# Substitutions in a minibinder against THEM4

A loop proline, flanked by polar side chains and small hydrophobic ones, marks the binding site on the target, acyl-coenzyme A thioesterase THEM4 from Caulobacteraceae. The minibinder has 77 residues and faces this site with its β-strands.

Target sequence: MTAARDHVERTPVGDGVRLCASCIPRGRCRLGIGGEGLDADGVAHFHLVCDDGHEGGPGVAHGGWTAAVLDEMLGSVALLHKRLTVTKSLTVEFLRPVPINQPLRGRSWNERIEGHRWHNVGEITLAATGALLGRAAGVFSERDPSHFQRHQDWLAAQIGKAED

Starting binder sequence: GIISVDVVAIKGKYNVLLEDANYKAIAHFMYDPKTDKKTPMSKDLSLDEVTDEIMAVIREEIAKNPGRNFFFEIEVD

Backbone model:
């Protein structure tokens, strides 16, 4: 293994769709995800840090940050296999305060697939000790790339100027 | 073996955590590049495994990434 590379660019791609494209010019993930990959058992692993821009209470991550990162972690399971899913539902358990500016470790994996629905779970731990800080379970629906065009068309119909 | 290093930039200093290939913490310290000193952040983890060779790589990576949060891996024999 040569020296590790910084994972400042995040270009998750599922079924030919580039996700999080707005972060590419910034050179960093706005959610503080430093890198990810699948292990031999199909578990996704993540390096996480909540910077102070996402502070909630003093020294603690905003609960919305924790939820957003868990959503990304769980959704990434299919994306790391190059399959596109979108979140259908997510349940988050906030077990301990999540500190800002501390190395955190994320883990997520698929428990089962029922039709086009992936049932994924994940955890955030304090990397220094392994203490469990939060966990989630969610349902992620496979979609083809037209999903995003259908959203844009719907939005235009809602607010745009349709002629005739 | 592989050592994973997480680096968090905090006001000119760096919160550094080393993990083994099984994601178990091996060392945790605050590094001040102005003094080149490490201050332990854990009572349970010694800094004995942070060899001069490992620390040299950490210094180089921090110098390449000033003020940034990042991670990297080191292969050790």
């Amino acid at each position: 293994m040569t020296a590790a590379r910084d994972h400042v660019e995040r270009t998750p791609v599922g079924d030919g769709v580039r996700l999080c494209a707005s972060c590419i010019p910034r050179g960093r993930c706005r959610l503080g995800i430093g890198g990810e990959g699948l292990d031999a058992d199909g578990v996704a692993h993540f390096h996480l840090v909540c910077d102070d821009g996402h502070e909630g209470g003093p020294g603690v991550a905003h609960g919305g940050w924790t939820a957003a990162v868990l959503d990304e972690m769980l959704g990434s399971v299919a994306l790391l296999h190059k399959r596109l899913t979108v979140t259908k539902s997510l349940t988050v358990e906030f077990l301990r305060p999540v500190p800002i500016n501390q190395p955190l470790r994320g883990r997520s994996w698929n428990e089962r697939i029922e039709g086009h629905r992936w049932h994924n779970v994940g955890e955030i731990t304090l990397a220094a000790t392994g203490a469990l800080l939060g966990r989630a379970a969610g349902v992620f629906s496979e979609r083809d790339p037209s999903h995003f065009q259908r959203h844009q068309d719907w939005l235009a119909a809602q607010i745009g100027k349709a002629e005739d | 073996g592989i050592i994973s290093v997480d680096v968090v930039a905090i006001k000119g200093k760096y919160n550094v955590l080393l993990e083994d290939a099984n994601y178990k913490a091996i060392a945790h310290f605050m590094y001040d590049p102005k003094t080149d000193k490490k201050t332990p952040m854990s009572k349970d983890l010694s800094l004995d495994e942070v060899t001069d060779e490992i620390m040299a790589v950490i210094r180089e990576e921090i110098a390449k990434n000033p003020g940034r949060n990042f991670f990297f891996e080191i292969e050790v024999d």

All structures and outcomes here are computed predictions, unverified by experiment. Substitutions always refer to the binder, and each design is made from, and compared with, the best design so far.

## Design 1: N69F

Binder Asn69, in a loop, grazes target Val49 and Asp51. Owing to N69F, the modelled complex weakens. The phenyl ring rests on target His47, Leu48 and Val49, so added contact does not explain the loss. Asn69 stays.

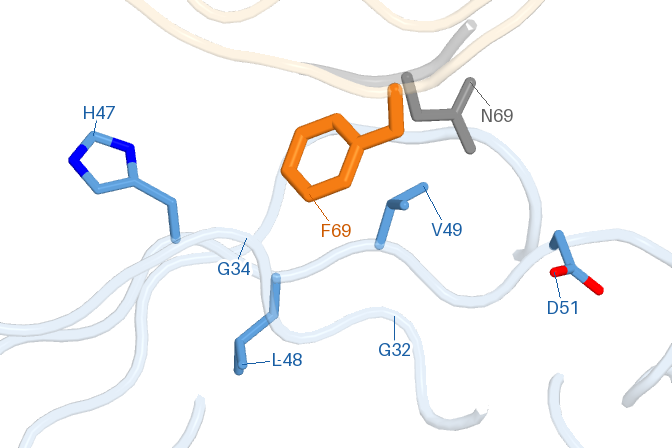
N69F with target Gly32, Gly34, His47, Leu48, Val49 and Asp51; the old side chain is gray, the new one orange and target residues blue. Dashes in these pictures mark polar contacts in a single prediction; the text follows the consensus of the predictions, so the two can differ.

## Design 2: F71D

Binder Phe71, on strand 5, covers target Gly34, Gly35 and His47. The thing to know about F71D is that it leaves the predicted interaction about the same. Aspartate still meets His47 and hydrogen-bonds to the Gly35 backbone, perhaps offsetting the missing ring, while binder Tyr23 leaves target Arg105. The substitution is not kept.

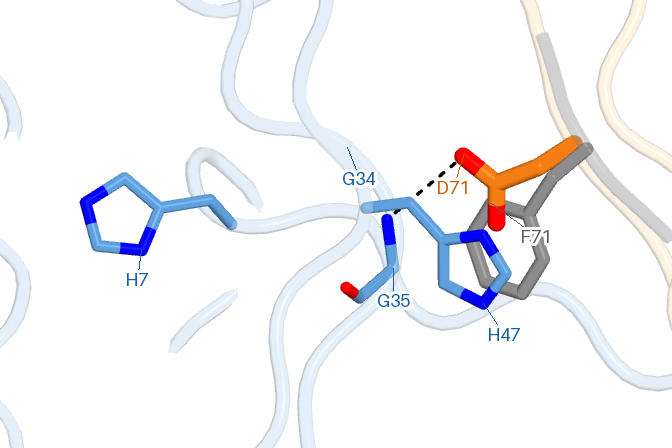
F71D with target His7, Gly34, Gly35 and His47.

## Design 3: E19Y

Binder Glu19, on strand 2, forms a salt bridge with target Arg105. In the model, E19Y appears neutral. Tyrosine lies against Arg105 and hydrogen-bonds to it, plausibly an even trade, while binder Asp6 loses its packing against target His47. Glu19 stays.

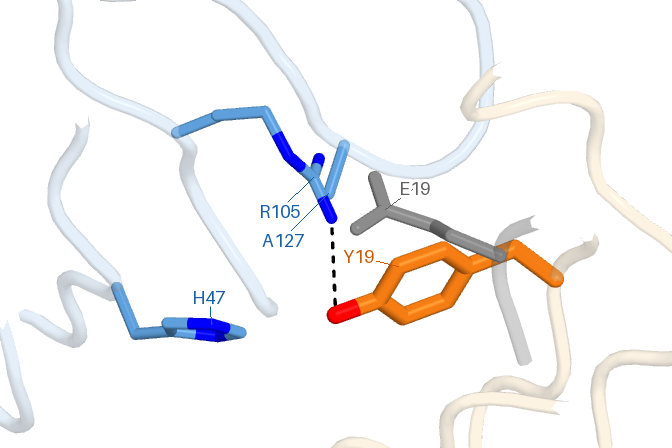
E19Y with target His47, Arg105 and Ala127.

## Design 4: Y23L and N65H

In the binder's loops, Tyr23 leans on target His45 and Arg105, and Asn65 has no lasting contact. Relative to the best design so far, the pair gives a roughly equivalent predicted binder. Leucine retains only Arg105. Binder Ser4 gains a hydrogen bond to that arginine, and binder Glu73 a salt bridge to target Arg5, possibly compensating. Neither substitution is kept.

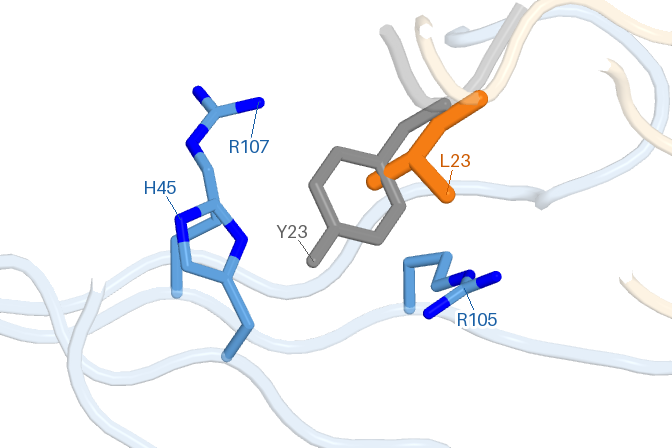
Y23L with target His45, Arg105 and Arg107.

## Design 5: L17I and Y23H

Binder Leu17, on strand 2, nestles against target Pro103, Ala127 and Ala128, while binder Tyr23 meets target His45 and Arg105. The computed verdict on this variant is strongly detrimental. No reliable pose emerges. Isoleucine's earlier branching may fit poorly, but either substitution could be responsible. Both are dropped.

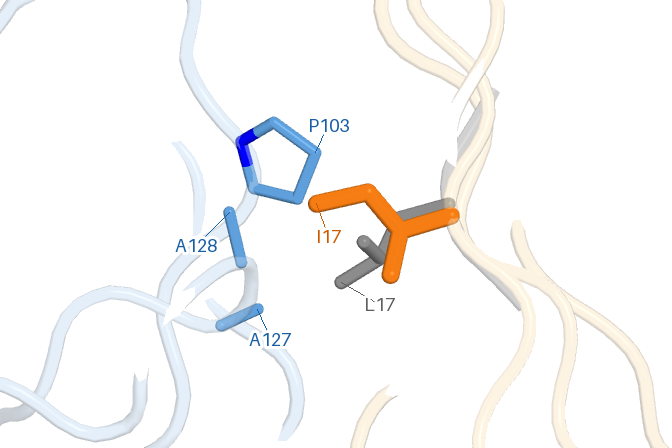
L17I with target Pro103, Ala127 and Ala128.

## Design 6: V8I and N65I

Binder Val8, on strand 1, sits against target Val49, Asn101 and Pro103; binder Asn65 lacks a steady partner. Next to the best design so far, this variant is predicted to bind worse. Ile8 additionally reaches target Gln102, binder Glu19 gains packing against target Arg105, and Ile65 remains unengaged. Crowding or an exposed hydrophobic side chain might be the cost. Both are dropped.

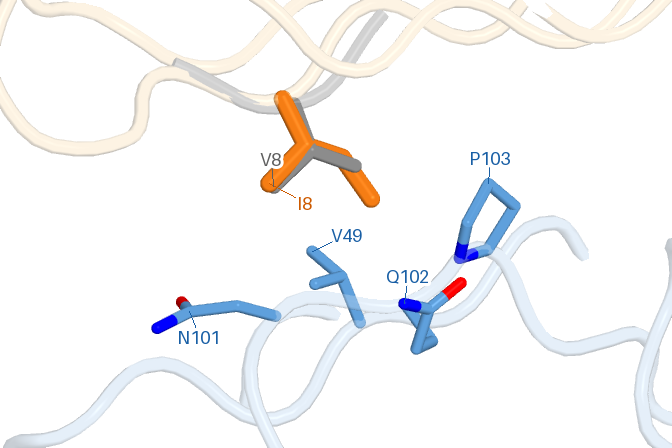
V8I with target Val49, Asn101, Gln102 and Pro103.

## Design 7: L17K and E19Q

Binder Leu17 covers target Pro103, Ala127 and Ala128, and binder Glu19 pairs with target Arg105. Owing to these substitutions, the predicted complex weakens sharply. The binder cannot be placed with confidence. A charge on the nonpolar patch is a plausible cause, though this design does not separate the two changes. The pair is discarded.

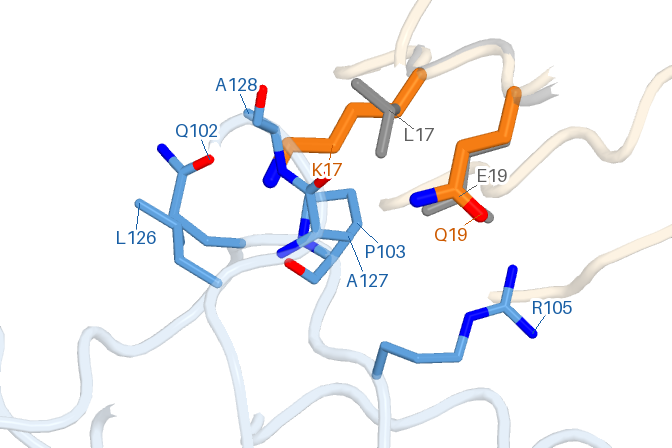
L17K and E19Q laid onto the earlier design's pose, with target Gln102, Pro103, Arg105, Leu126, Ala127 and Ala128.

## Design 8: R68Y

Binder Arg68, in a loop, brushes target Gly27. The point about R68Y is that it leaves the modelled interaction essentially unchanged. Tyrosine settles against target Arg28, a contact that seems to add little. Arg68 stays.

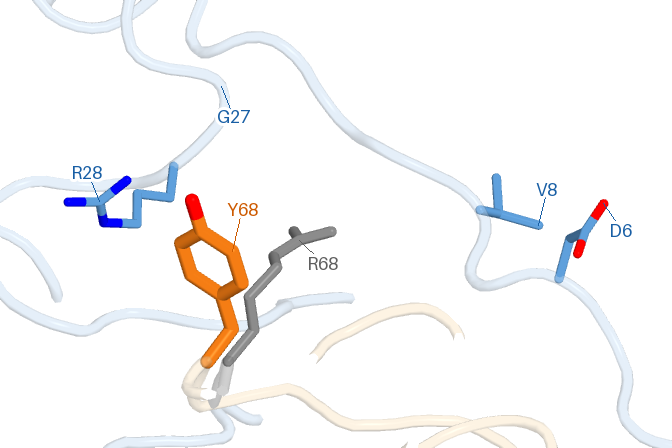
R68Y with target Asp6, Val8, Gly27 and Arg28.

## Design 9: V8W and F71K

Binder Val8 contacts target Val49, Asn101 and Pro103; binder Phe71 contacts target Gly34, Gly35 and His47. In the prediction, the pair appears to compromise binding severely. The pose changes: Trp8 spans target His47, Val49, Pro103, Arg105 and Ala127 and hydrogen-bonds to the Leu104 backbone, while Lys71 meets target Ala4 and His47. Tryptophan may be too large for valine's place, although lysine could contribute. Neither is kept.

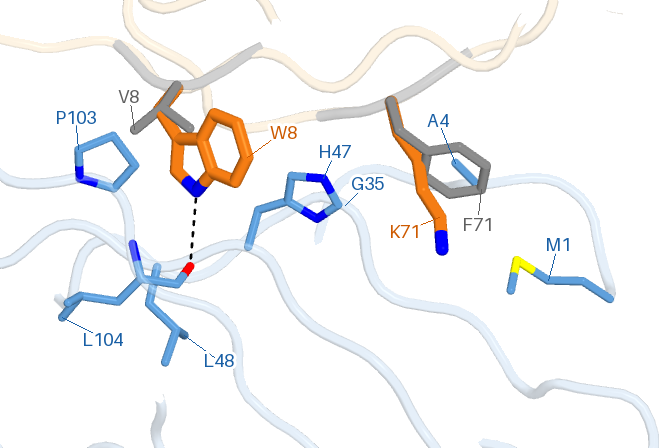
V8W and F71K, the old binder laid onto the new pose, with target Met1, Ala4, Gly35, His47, Leu48, Pro103 and Leu104.

## Design 10: D6N and N65D

Binder Asp6, on strand 1, hydrogen-bonds to target His47 and lies against it and Pro103; binder Asn65 makes no consistent contact. Relative to the best design so far, the pair makes a far poorer predicted binder. No dependable pose results. His47 may prefer a charged acceptor, but D6N is not tested alone. Both are dropped.

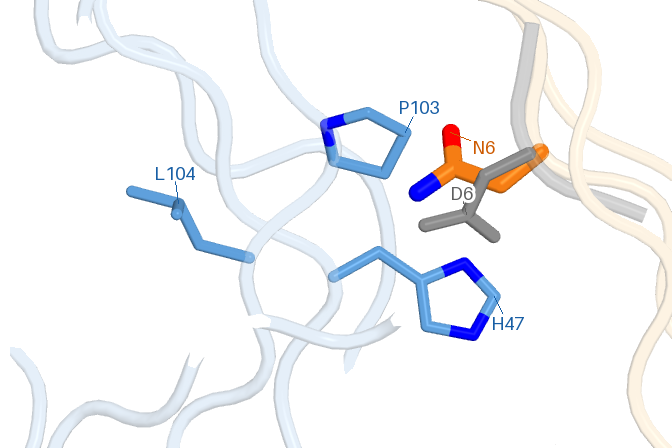
D6N with target His47, Pro103 and Leu104.

## Design 11: M41R

Binder Met41, in a loop, just reaches target Gln102. The computed verdict on M41R is detrimental. Arginine touches Gln102 just as lightly, so the contacts offer no explanation. Met41 stays.

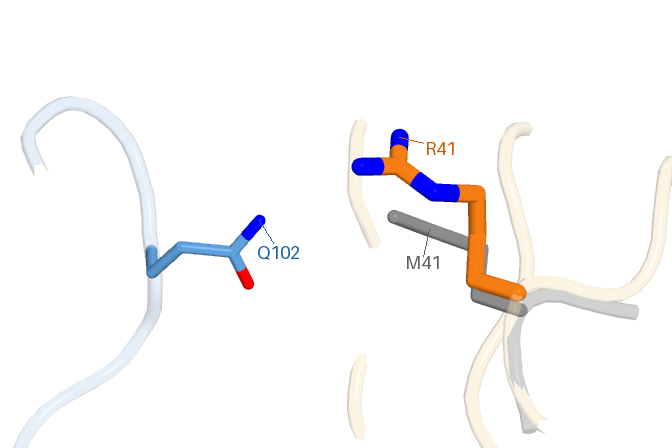
M41R with target Gln102.

## Design 12: N15A and E19D

Binder Asn15, on strand 2, hydrogen-bonds to target Gln102 and the Asn101 backbone; binder Glu19 pairs with target Arg105. Next to the best design so far, this variant is expected to bind far worse. Its placement is uncertain. Alanine cannot form those hydrogen bonds, and aspartate may fall short of the arginine; either could matter. Neither is kept.

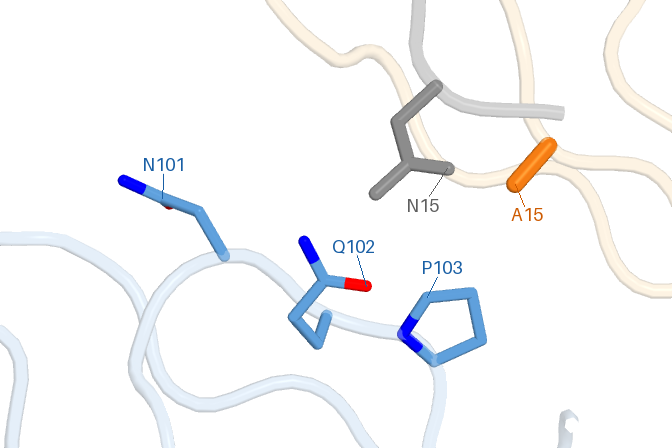
N15A with target Asn101, Gln102 and Pro103.

## Design 13: L17M and R68E

Binder Leu17 rests on target Pro103, Ala127 and Ala128, and binder Arg68 skims target Gly27. Owing to the pair, the modelled complex weakens. Met17 keeps leucine's partners, Glu68 has no stable contact, and binder Glu73 gains a hydrogen bond to the target's Ala4 backbone. Methionine's flexibility or the charge reversal may be costly. Both are dropped.

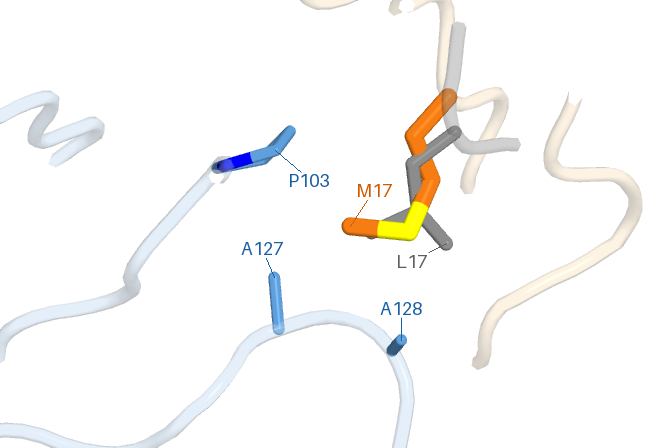
L17M with target Pro103, Ala127 and Ala128.

## Design 14: Y23H and H28N

Binder Tyr23 contacts target His45 and Arg105; binder His28, on strand 3, grazes target Gln102 and Ala128. What matters about this pair is that it weakens the predicted interaction. His23 meets target Met1 and His45, Asn28 brushes only Ala128, and binder Asn15 loses its bond to the target's Asn101 backbone. Losing that bond and the Arg105 contact may explain the decline. Neither is kept.

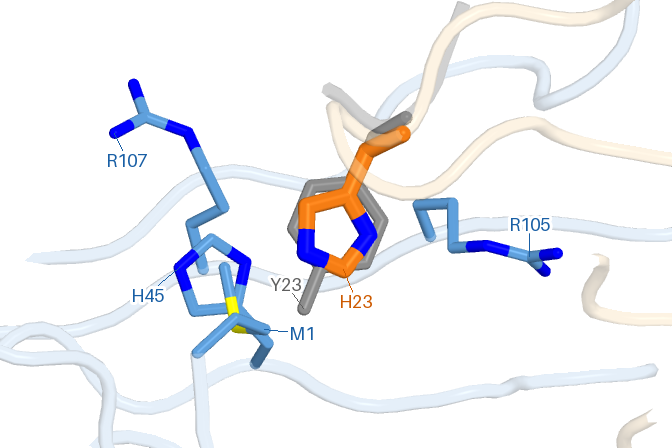
Y23H with target Met1, His45, Arg105 and Arg107.

## Design 15: E19Q

Binder Glu19 forms the salt bridge to target Arg105. In the model, E19Q appears to boost binding. Glutamine hydrogen-bonds to both Arg105 and the target's Ala127 backbone, although binder Asp6 loses its packing against target His47. The amide can donate as well as accept hydrogen bonds, which probably lets it serve both partners. This becomes the best design so far, and it points to L17K as the likelier problem in design 7.

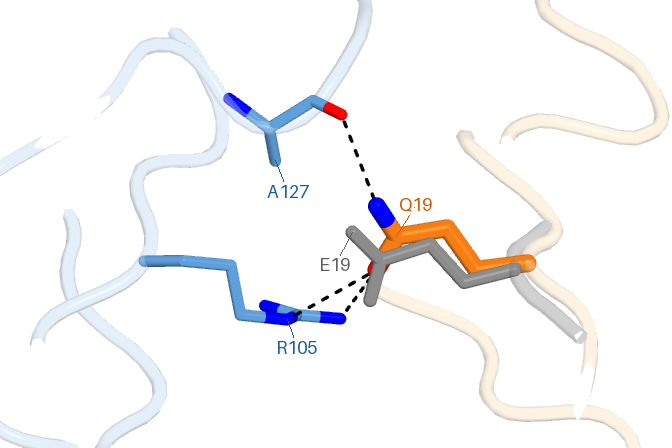
E19Q with target Arg105 and Ala127.

## Design 16: M41I

With Gln19 now in the binder, Met41 still grazes target Gln102. Relative to the best design so far, M41I makes a much poorer predicted binder. Isoleucine has no steady contact, and binder Arg68 no longer sits near the like-charged target Arg28. These changes do not explain so large a loss; an effect on the binder's own fold is possible. Met41 stays.

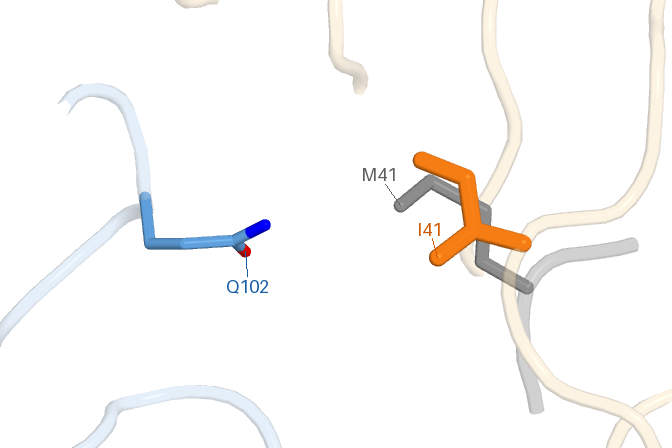
M41I with target Gln102.

## Design 17: N15Y and I74K

Binder Asn15 hydrogen-bonds to target Asn101 and Gln102; binder Ile74, on strand 5, has no regular target partner. The computed verdict is strongly detrimental. Neither new side chain engages the target steadily, and binder Ala25 leaves target Ala128. The lost hydrogen bonds are a likely cause, though lysine might also disturb the fold. Both are dropped.

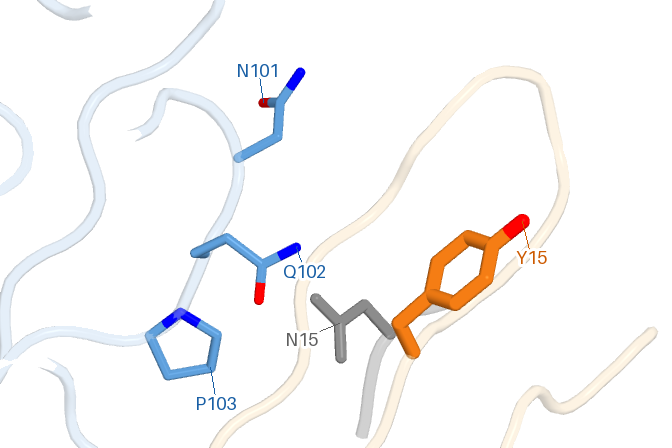
N15Y with target Asn101, Gln102 and Pro103.

## Design 18: F71W and E73N

On binder strand 5, Phe71 now covers target Ala4, Gly34, Gly35 and His47, and Glu73 skims target Thr2, Ala3 and Ala4. Next to the best design so far, this variant is predicted to bind better. Trp71 rests on His47 alone, Asn73 has no lasting contact, and binder Asp6 regains its packing against His47. A snugger fit around that histidine may help, but neither substitution can be credited separately. Both are kept.

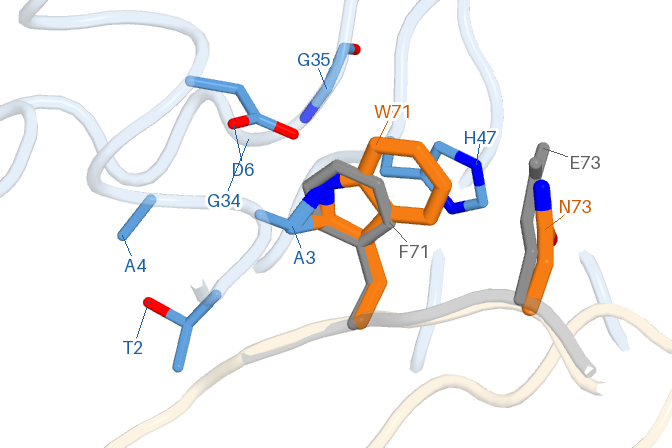
F71W and E73N with target Thr2, Ala3, Ala4, Asp6, Gly34, Gly35 and His47.

## The resulting binder and what the target favors

Design 18 is the best overall, carrying E19Q, F71W and E73N. It is predicted to bind better than the starting design, with a confidently modelled interface.

Final binder sequence: GIISVDVVAIKGKYNVLLQDANYKAIAHFMYDPKTDKKTPMSKDLSLDEVTDEIMAVIREEIAKNPGRNFWFNIEVD

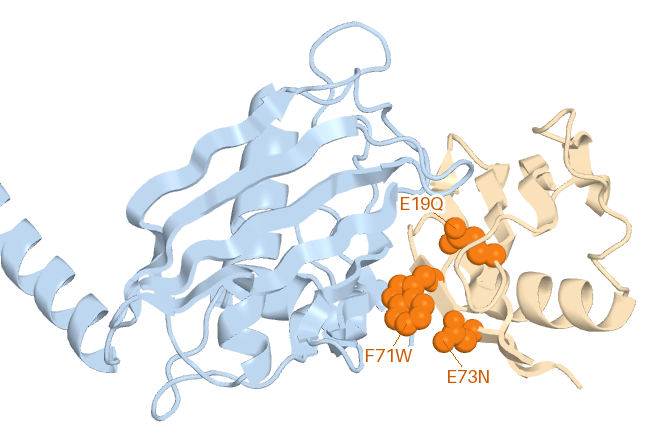
The final complex, with the target pale blue, the binder pale orange and side chains that differ from the start as orange spheres.

The predictions favor compact side chains around target Pro103. On binder strand 1, Asp6 hydrogen-bonds to target His47, Val8 fits against target Val49, Asn101 and Pro103, and Ile10 adds packing on Asn101. On strand 2, Asn15 supplies an amide for target Asn101 and Gln102, while Leu17 covers Pro103 and target Ala127 and Ala128. From a binder loop, Tyr23 rests on target Arg105 and Ala25 on Ala128.

At binder position 19, the predictions favor a neutral amide that reaches the target's Ala127 backbone, the bond that persists in the final design. Tryptophan at 71, against target His47, is favored together with asparagine at 73, although aspartate at 71 does about as well as phenylalanine.

The predictions disfavor phenylalanine at binder position 69 and arginine or isoleucine at 41, despite the slight contacts of the original residues. They also argue against enlarging binder Val8 or replacing Asp6, Asn15 or Leu17, though that evidence comes entirely from paired substitutions.